Scientist: The target is a bacterial DUF4186 domain-containing protein.

Target sequence: MFTTAQERKNALSKSKFRSRFFLSPEDIEYIKKASWPVIRSHAYDFIAQRVAPKHPENDGRQTPYAGHPVFKAQHATATCCRGCLAKWYGIPKGRMLTRGEVDMVVVAIVEWLEEHVGKNKVLPEKKSENQVPELQATFW

Starting binder: QTEEEFYDDIFVEEFKMVERNYLHYRKNPPDSEMSEKDFQKFKAMYLDLKKLYNEVLEKYANQ

A model of the two together, with the target as the first chain:
């Protein structure tokens, strides 16, 4: 589907579903408290346990929609399930992910998080959800 | 195929994925990975996406 990582990243930014994920103030605070090495370690664990196996458990539901900012990044980067990896990354179903594929997926996740920690410029000063109807209309 | 049509086709596939997940969560009560509050947030997202999906369908209804 995509020739380069940059082409895929551009397409993800134009997706009506993928482009709607964002980091809440709570997500940003979690990332800052945990630190990037810890966040990267969590992303490796989630990918290795939930997504990488030849036959992942919850077919098509490998990644929760809540509970960790990495899960948001996975939905936003289409690294959330084996069907998404096949479509967006060309990683075939029916085998375990290679170490190189896991590394590439984790890089995509962490890059999305790094970019979106810096993009949260409209902080709810407090925050009446009325002031950000587009965020509420898009997602969390 | 135009750029708009390309991304609308992608969105239709992604919406169908989200709809399957929503129907699963609605049929299976909340658990440790999907609290009731998380389900209501997910449902709100699904309903917003469904509205956009209907707009996409209407866009092409006369073709």
């Amino acid at each position: 589907m995509f020739t380069t990582a940059q082409e895929r990243k551009n397409a993800l930014s134009k997706s009506k579903f993928r482009s709607r994920f964002f980091l809440s103030p709570e997500d940003i605070e979690y990332i800052k408290k945990a630190s990037w090495p810890v966040i990267r370690s969590h992303a490796y664990d989630f990918i290795a346990q939930r997504v990488a196996p030849k036959h992942p458990e919850n077919d098509g539901r490998q990644t929760p929609y809540a509970g960790h900012p990495v899960f948001k990044a996975q939905h936003a980067t289409a690294t959330c399930c084996r069907g998404c990896l096949a479509k967006w990354y060309g990683i075939p179903k029916g085998r375990m992910l290679t170490r190189g594929e896991v590394d590439m997926v984790v890089v995509a996740i962490v890059e999305w998080l790094e970019e979106h920690v810096g993009k949260n410029k409209v902080l709810p000063e407090k925050k009446s959800e009325n002031q950000v109807p587009e965020l509420q209309a898009t997602f969390w | 195929q135009t750029e708009e049509e390309f991304y609308d086709d992608i969105f239709v596939e992604e919406f169908k994925m989200v709809e399957r997940n929503y129907l699963h969560y609605r049929k299976n009560p909340p658990d440790s990975e999907m609290s009731e509050k998380d389900f209501q947030k997910f449902k709100a997202m699904y309903l917003d996406l469904k509205k956009l999906y209907n707009e996409v369908l209407e866009k092409y209804a006369n073709q």

Colleague: All structures and binding outcomes here are computer predictions, not measurements.

Scientist: In the binder's first helix, Glu13 forms a salt bridge with the target's Lys87. What happens with Glu13 to Asp?

Colleague: The design ranks about the same, so the starting binder remains the incumbent, the best so far. Asp keeps the bridge, apparently reaching the lysine despite its shorter side chain.

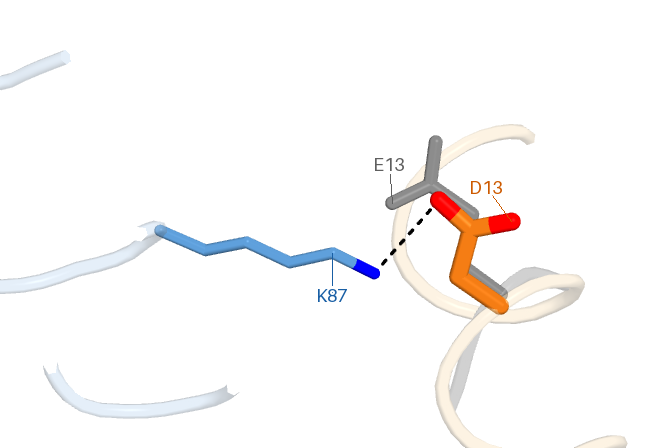
Glu13 to Asp beside Lys87, with the old side chain in gray, the new one in orange and the target in blue. Throughout, dashed lines are the polar contacts of just the one model drawn; only those that persist from model to model count as bonds in the text.

Scientist: And Glu13 to Ala, which removes that charge?

Colleague: Predicted binding is unchanged, and Glu stays. Ala only grazes the target's Lys87, which suggests the bridge contributes little.

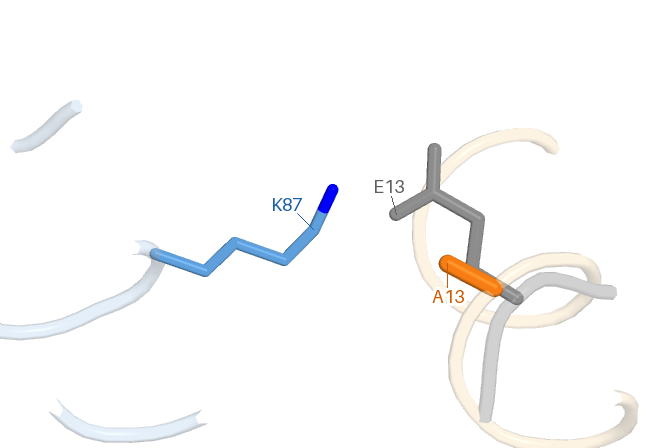
Glu13 to Ala, with the target's Lys87.

Scientist: Next come Tyr7 to Glu, Tyr25 to Trp, Glu33 to Tyr and Lys41 to His, together. On the target, Tyr7 touches Ala11 and Lys14, Tyr25 touches Arg61, Glu33 pairs with Arg50, and Lys41 meets Trp140.

Colleague: This ranks worse and is dropped. Glu7 keeps only the Lys14 contact, Trp25 shifts to the target's Tyr65, and Tyr33 finds its Pro64 and Phe71. The binder's His41 and Phe42 both miss Trp140. Poorer coverage of that ring may matter, but no single change can be blamed.

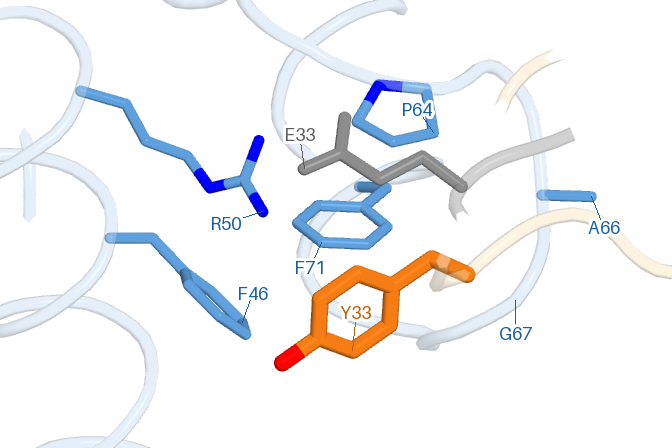
Glu33 to Tyr, near the target's Arg50, Pro64 and Phe71.

Scientist: The binder's His24 rests against the target's Arg61 and hydrogen-bonds to it. What about His24 to Phe?

Colleague: There is no predicted gain or loss, so His stays. Phe lies against the arginine without the hydrogen bond, so a ring contact may be enough.

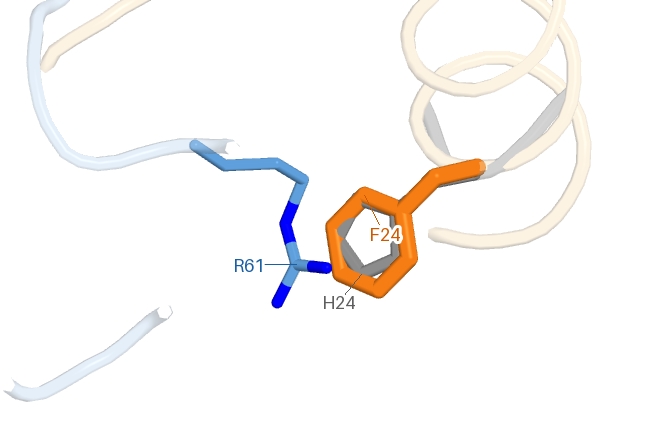
His24 to Phe, with the target's Arg61.

Scientist: In the binder's second helix, Asp38 touches the target's Ala66. How does Asp38 to Met fare?

Colleague: It ranks level with the incumbent, which stands. Met also reaches the target's Gly67, Thr138 and Trp140, but the binder's Lys41 leaves Trp140 and its Glu33 loses the bridge to Arg50. These shifts may cancel out.

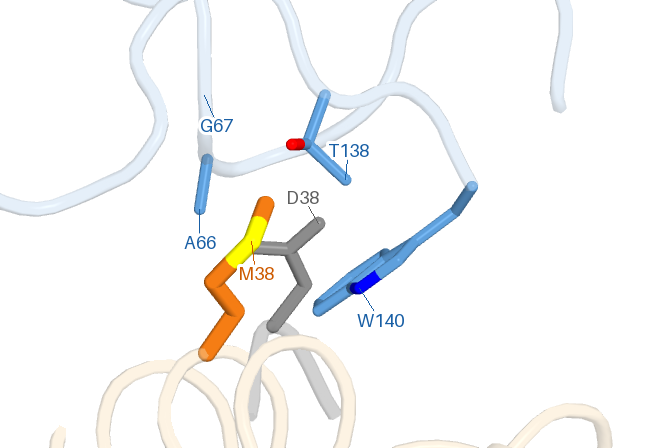
Asp38 to Met, among the target's Ala66, Gly67, Thr138 and Trp140.

Scientist: Near the binder's N terminus, Glu3 pairs with the target's Lys14. What does Glu3 to Tyr do?

Colleague: The ranking holds steady, and Glu stays. Tyr finds no lasting partner, so this peripheral salt bridge seems dispensable.

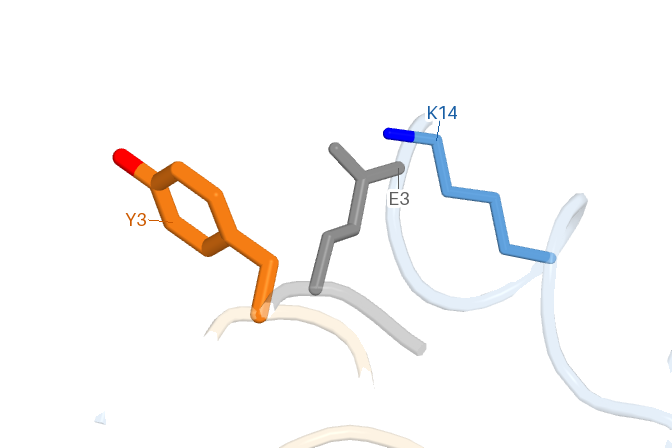
Glu3 to Tyr, with the target's Lys14.

Scientist: The binder's Glu14 hydrogen-bonds to the target's Ser15, lies against Phe17 and Arg18, and forms a salt bridge with Arg18. What about Glu14 to Leu?

Colleague: That is a poorer predicted binder, and it is discarded. The binder adopts a different pose, with Leu making no consistent contact. Leu offers neither a charge nor a hydrogen-bonding side chain, so the glutamate probably helps fix the binder's position.

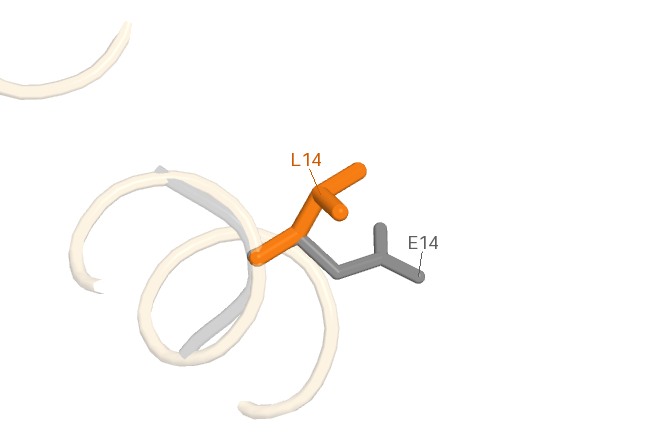
Glu14 to Leu, with the old binder laid onto the new pose and no target residue close enough to draw.

Scientist: The binder's Ile10 sits against the target's Trp88. And with Ile10 to Ala?

Colleague: It ranks about equally, so Ile stays. Ala still touches Trp88 and also the target's Lys87, while the binder's Phe6 moves onto Trp88. That neighbor may make up for the lost bulk.

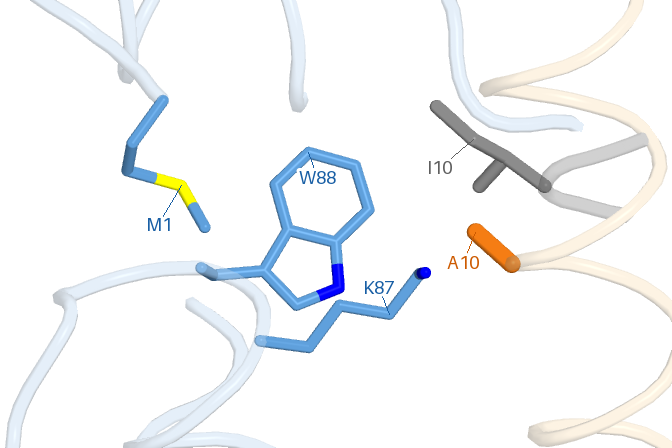
Ile10 to Ala, with the target's Met1, Lys87 and Trp88.

Scientist: The binder's Tyr7 covers the target's Ala11 and Lys14. What about Tyr7 to Phe?

Colleague: Predicted binding holds, as does the incumbent. Phe makes the same contacts, so the hydroxyl appears unnecessary.

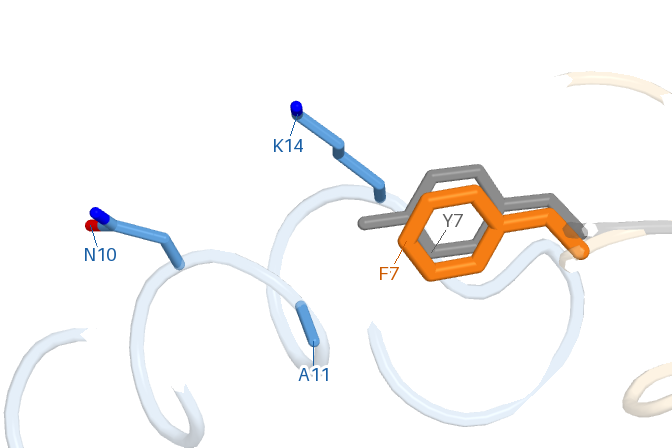
Tyr7 to Phe, with the target's Asn10, Ala11 and Lys14.

Scientist: Now Glu3 to Leu, Phe11 to Leu, Glu13 to Gln and Asn21 to Leu. The glutamates pair with the target's Lys14 and Lys87, Phe11 touches its Lys16, and Asn21 hydrogen-bonds to its Tyr65.

Colleague: The combination brings a large predicted loss and is dropped. Leu3 and Leu11 sit clear of the target, Gln13 touches Lys87 without a bridge, and Leu21 meets the target's Arg61. The binder's Asp8 also loses its bridge to Lys16. Shedding these polar links together may be costly, though their shares cannot be separated.

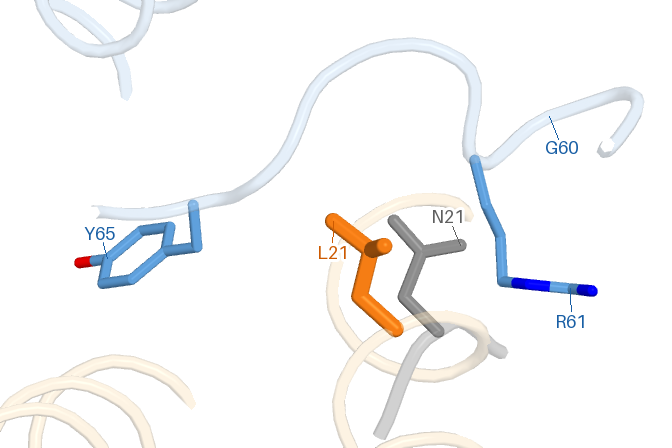
Asn21 to Leu, with the target's Gly60, Arg61 and Tyr65.

Scientist: Back to the binder's Glu14, which engages the target's Ser15, Phe17 and Arg18. What does Glu14 to Lys do?

Colleague: It ranks far worse, so Glu stays. The pose changes, and Lys ends up against the target's Phe139. In the original pose it would bring a positive charge toward Arg18, which plausibly explains a larger loss than with neutral Leu.

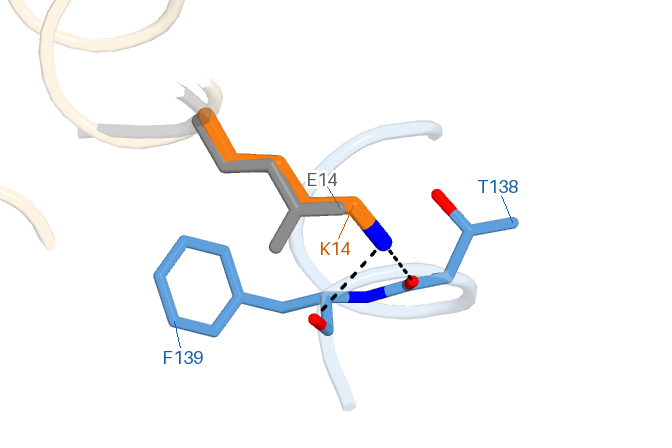
Glu14 to Lys near the target's Thr138 and Phe139, with the old binder laid onto the new pose.

Scientist: The binder's Phe11 leans on the target's Lys16. How about Phe11 to Tyr?

Colleague: The result is a tie, and Phe stays. Tyr keeps that contact and adds the target's Phe17, so the hydroxyl seems to fit without offering an advantage.

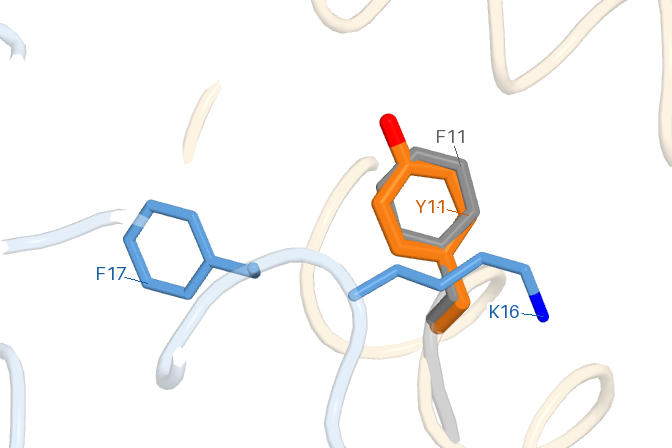
Phe11 to Tyr, with the target's Lys16 and Phe17.

Scientist: In the loop between the binder's helices, Glu33 pairs with the target's Arg50. What happens with Glu33 to Gly?

Colleague: This is a better predicted binder and becomes the incumbent. Gly only brushes the target's Pro64 and Ala66, but the binder's neighboring Met34 now settles against Tyr65 and Ala66. The Arg50 bridge is gone, as is the hydrogen bond from the binder's His24 to Arg61. Glycine's small size and backbone freedom may let the loop fit more closely.

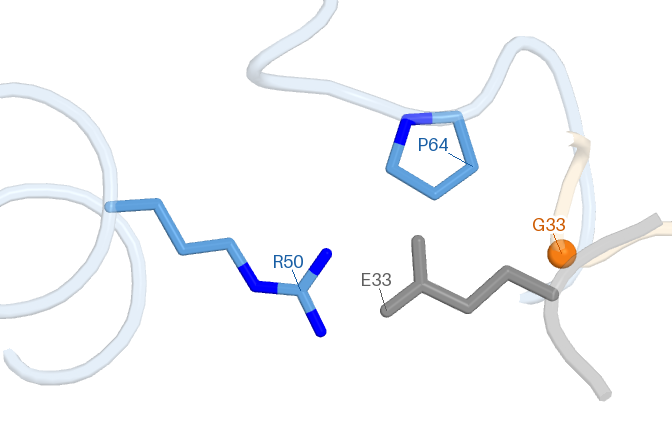
Glu33 to Gly, with the target's Arg50 and Pro64.

Scientist: Asn54, in the binder's second helix, has no regular partner on the target. What about Asn54 to Asp?

Colleague: It ranks alongside the Gly33 incumbent and is not kept. Asp also stays out of contact, so the added charge probably has little to act on.

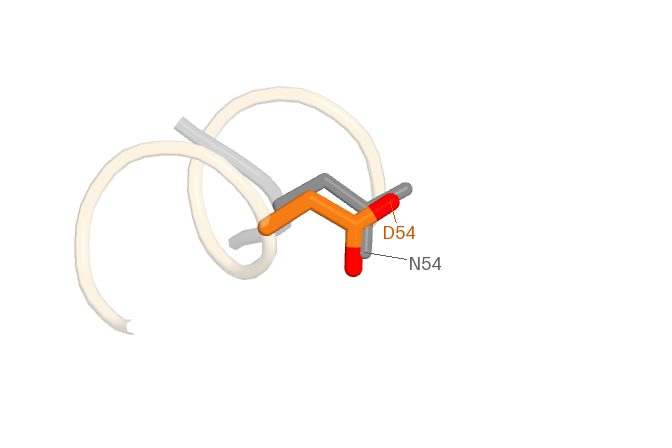
Asn54 to Asp, with no target residue close enough to draw.

Scientist: Next are Ile10 to Gln, Glu14 to Gly, His24 to Asn and Asp48 to Tyr. On the target, Ile10 touches Trp88, while Glu14 engages Ser15, Phe17, Arg18 and now Trp88. His24 meets Arg61, and Asp48 pairs with Arg20.

Colleague: The predicted loss is large, and the incumbent stands. The binder cannot be placed reliably, so there are no new contacts to interpret. Losing Glu14 is a likely cause, given its single replacements, but the other changes may contribute.

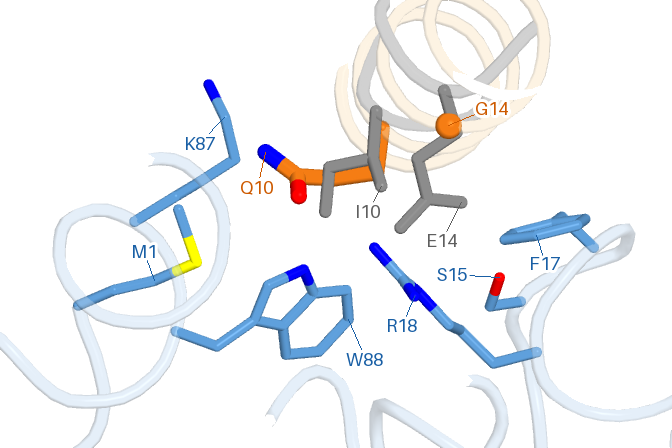
Glu14 to Gly and Ile10 to Gln, laid onto the earlier pose near the target's Ser15, Phe17, Arg18 and Trp88.

Scientist: What about Met17 to Trp, His24 to Glu, Tyr25 to Lys and Met34 to Phe? On the target, Met17 touches Phe17 and Cys84, His24 touches Arg61, Tyr25 spans Arg61 and Tyr65, and Met34 meets Tyr65 and Ala66.

Colleague: That design ranks far worse and is set aside. Trp17 moves to the target's Gly60, Glu24 pairs with Arg61, and both Lys25 and Phe34 meet Trp140. The binder's Glu14 and Asn21 lose their hydrogen bonds to Ser15 and Tyr65. Trp may be too bulky for methionine's place, although this set cannot show that.

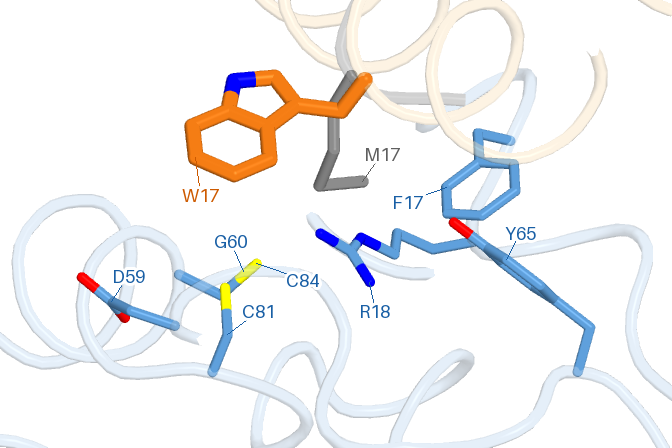
Met17 to Trp, near the target's Phe17, Gly60, Tyr65 and Cys84.

Scientist: Now the binder gets Phe11 to Leu, Lys16 to Glu, Pro30 to Lys and Asp31 to Glu. Of these, only Phe11 regularly touches the target, at the target's own Lys16.

Colleague: The design ranks better, and all four changes carry forward into a new incumbent. Leu11 only skims the lysine, and the other three remain out of contact. The binder's Met45 gains the target's Arg20 and its Leu49 gains Lys16, while its Asp8 loses the bridge there. These contacts do not clearly explain the gain. Leu11 also appeared in a far poorer design, so it cannot simply take the credit.

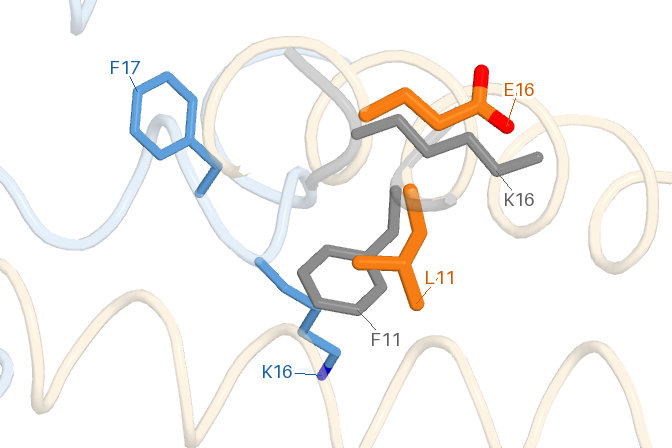
Phe11 to Leu and Lys16 to Glu, with the target's Lys16 and Phe17.

Scientist: In this incumbent, Glu14 still engages the target's Ser15, Phe17 and Arg18. How does Glu14 to Lys fare here?

Colleague: Again it is a far poorer predicted binder, and Glu stays. This time no dependable pose emerges. The changes elsewhere apparently cannot offset reversing the charge that faces Arg18.

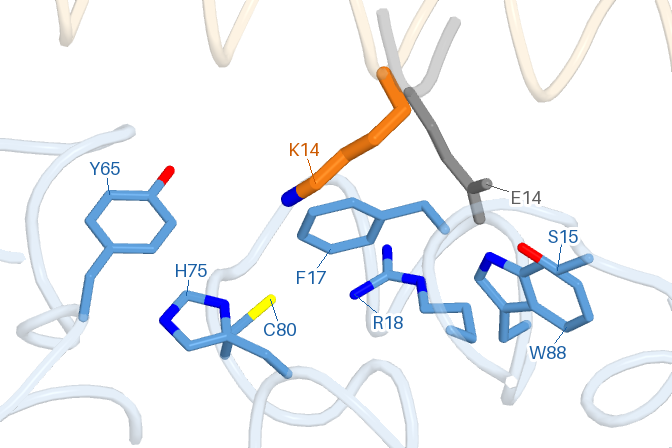
Glu14 to Lys, with target residues including Ser15, Phe17, Arg18 and Trp88.

Scientist: Consider Glu13 to Arg, Ala44 to Val, Leu49 to Ile and Leu52 to Asn. On the target, Glu13 pairs with Lys87, Ala44 grazes Thr138, both leucines touch Lys16, and Leu49 also meets Phe17.

Colleague: It ranks far worse and is dropped. Arg13 puts a positive charge beside Lys87, and Val44 skims the target's Leu135 and Ala137. Ile49 and Asn52 keep the leucines' partners, but the binder's Phe42 loses Trp140. Repulsion could hurt even where a bridge is dispensable, and Val, Ile and Asn generally favor helices less than the residues they replace. Neither explanation is isolated.

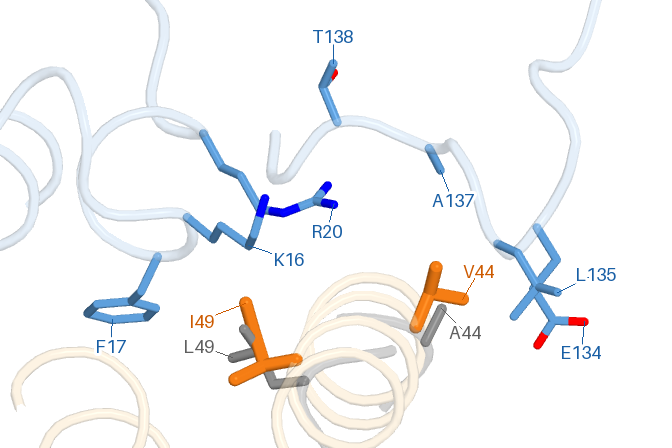
Leu49 to Ile and Ala44 to Val, near the target's Lys16, Phe17, Leu135 and Thr138.

Scientist: Which design is best overall?

Colleague: The one carrying Phe11 to Leu, Lys16 to Glu, Pro30 to Lys, Asp31 to Glu and Glu33 to Gly. It ranks far better than the start, and its interface is predicted with confidence.

Final binder: QTEEEFYDDILVEEFEMVERNYLHYRKNPKESGMSEKDFQKFKAMYLDLKKLYNEVLEKYANQ

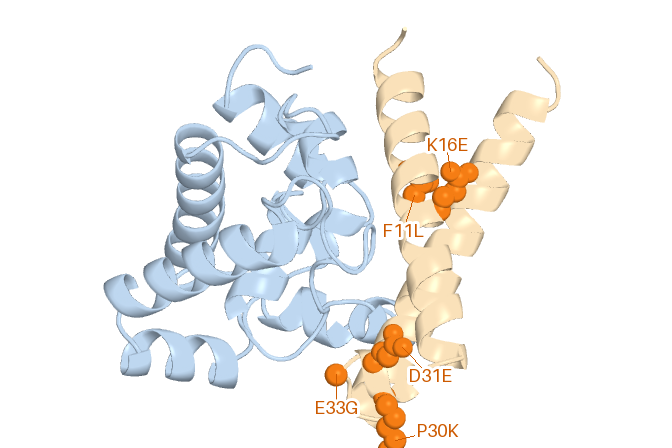
The final complex, with the target in pale blue, the binder in pale orange and side chains that differ from the start as orange spheres.

Scientist: So what does this target want from a binder?

Colleague: The predictions most clearly favor glutamate at binder position 14, pairing with the target's Arg18 and hydrogen-bonding to Ser15. They also favor glycine at loop position 33, alongside the other four retained changes as a group.

In the best model, the binder's nonpolar Met17, Val18, Met45 and Leu49 surround the target's Phe17. Its aromatic Tyr25 and Phe42 meet Tyr65, with Phe42 also reaching Trp140. Its polar Asn21 hydrogen-bonds to Tyr65, and its acidic Asp48 pairs with Arg20. None of these is changed alone, so their individual importance is uncertain. Binder positions 3, 7, 10, 11, 13, 24, 38 and 54 tolerate the single changes tried, and added contacts alone need not improve predicted binding.

Above all, the predictions argue against a nonpolar or positive side chain at binder position 14. More tentatively, they disfavor a positive charge facing the target's Lys87, a bulky ring at binder position 17, and removing several polar links at once.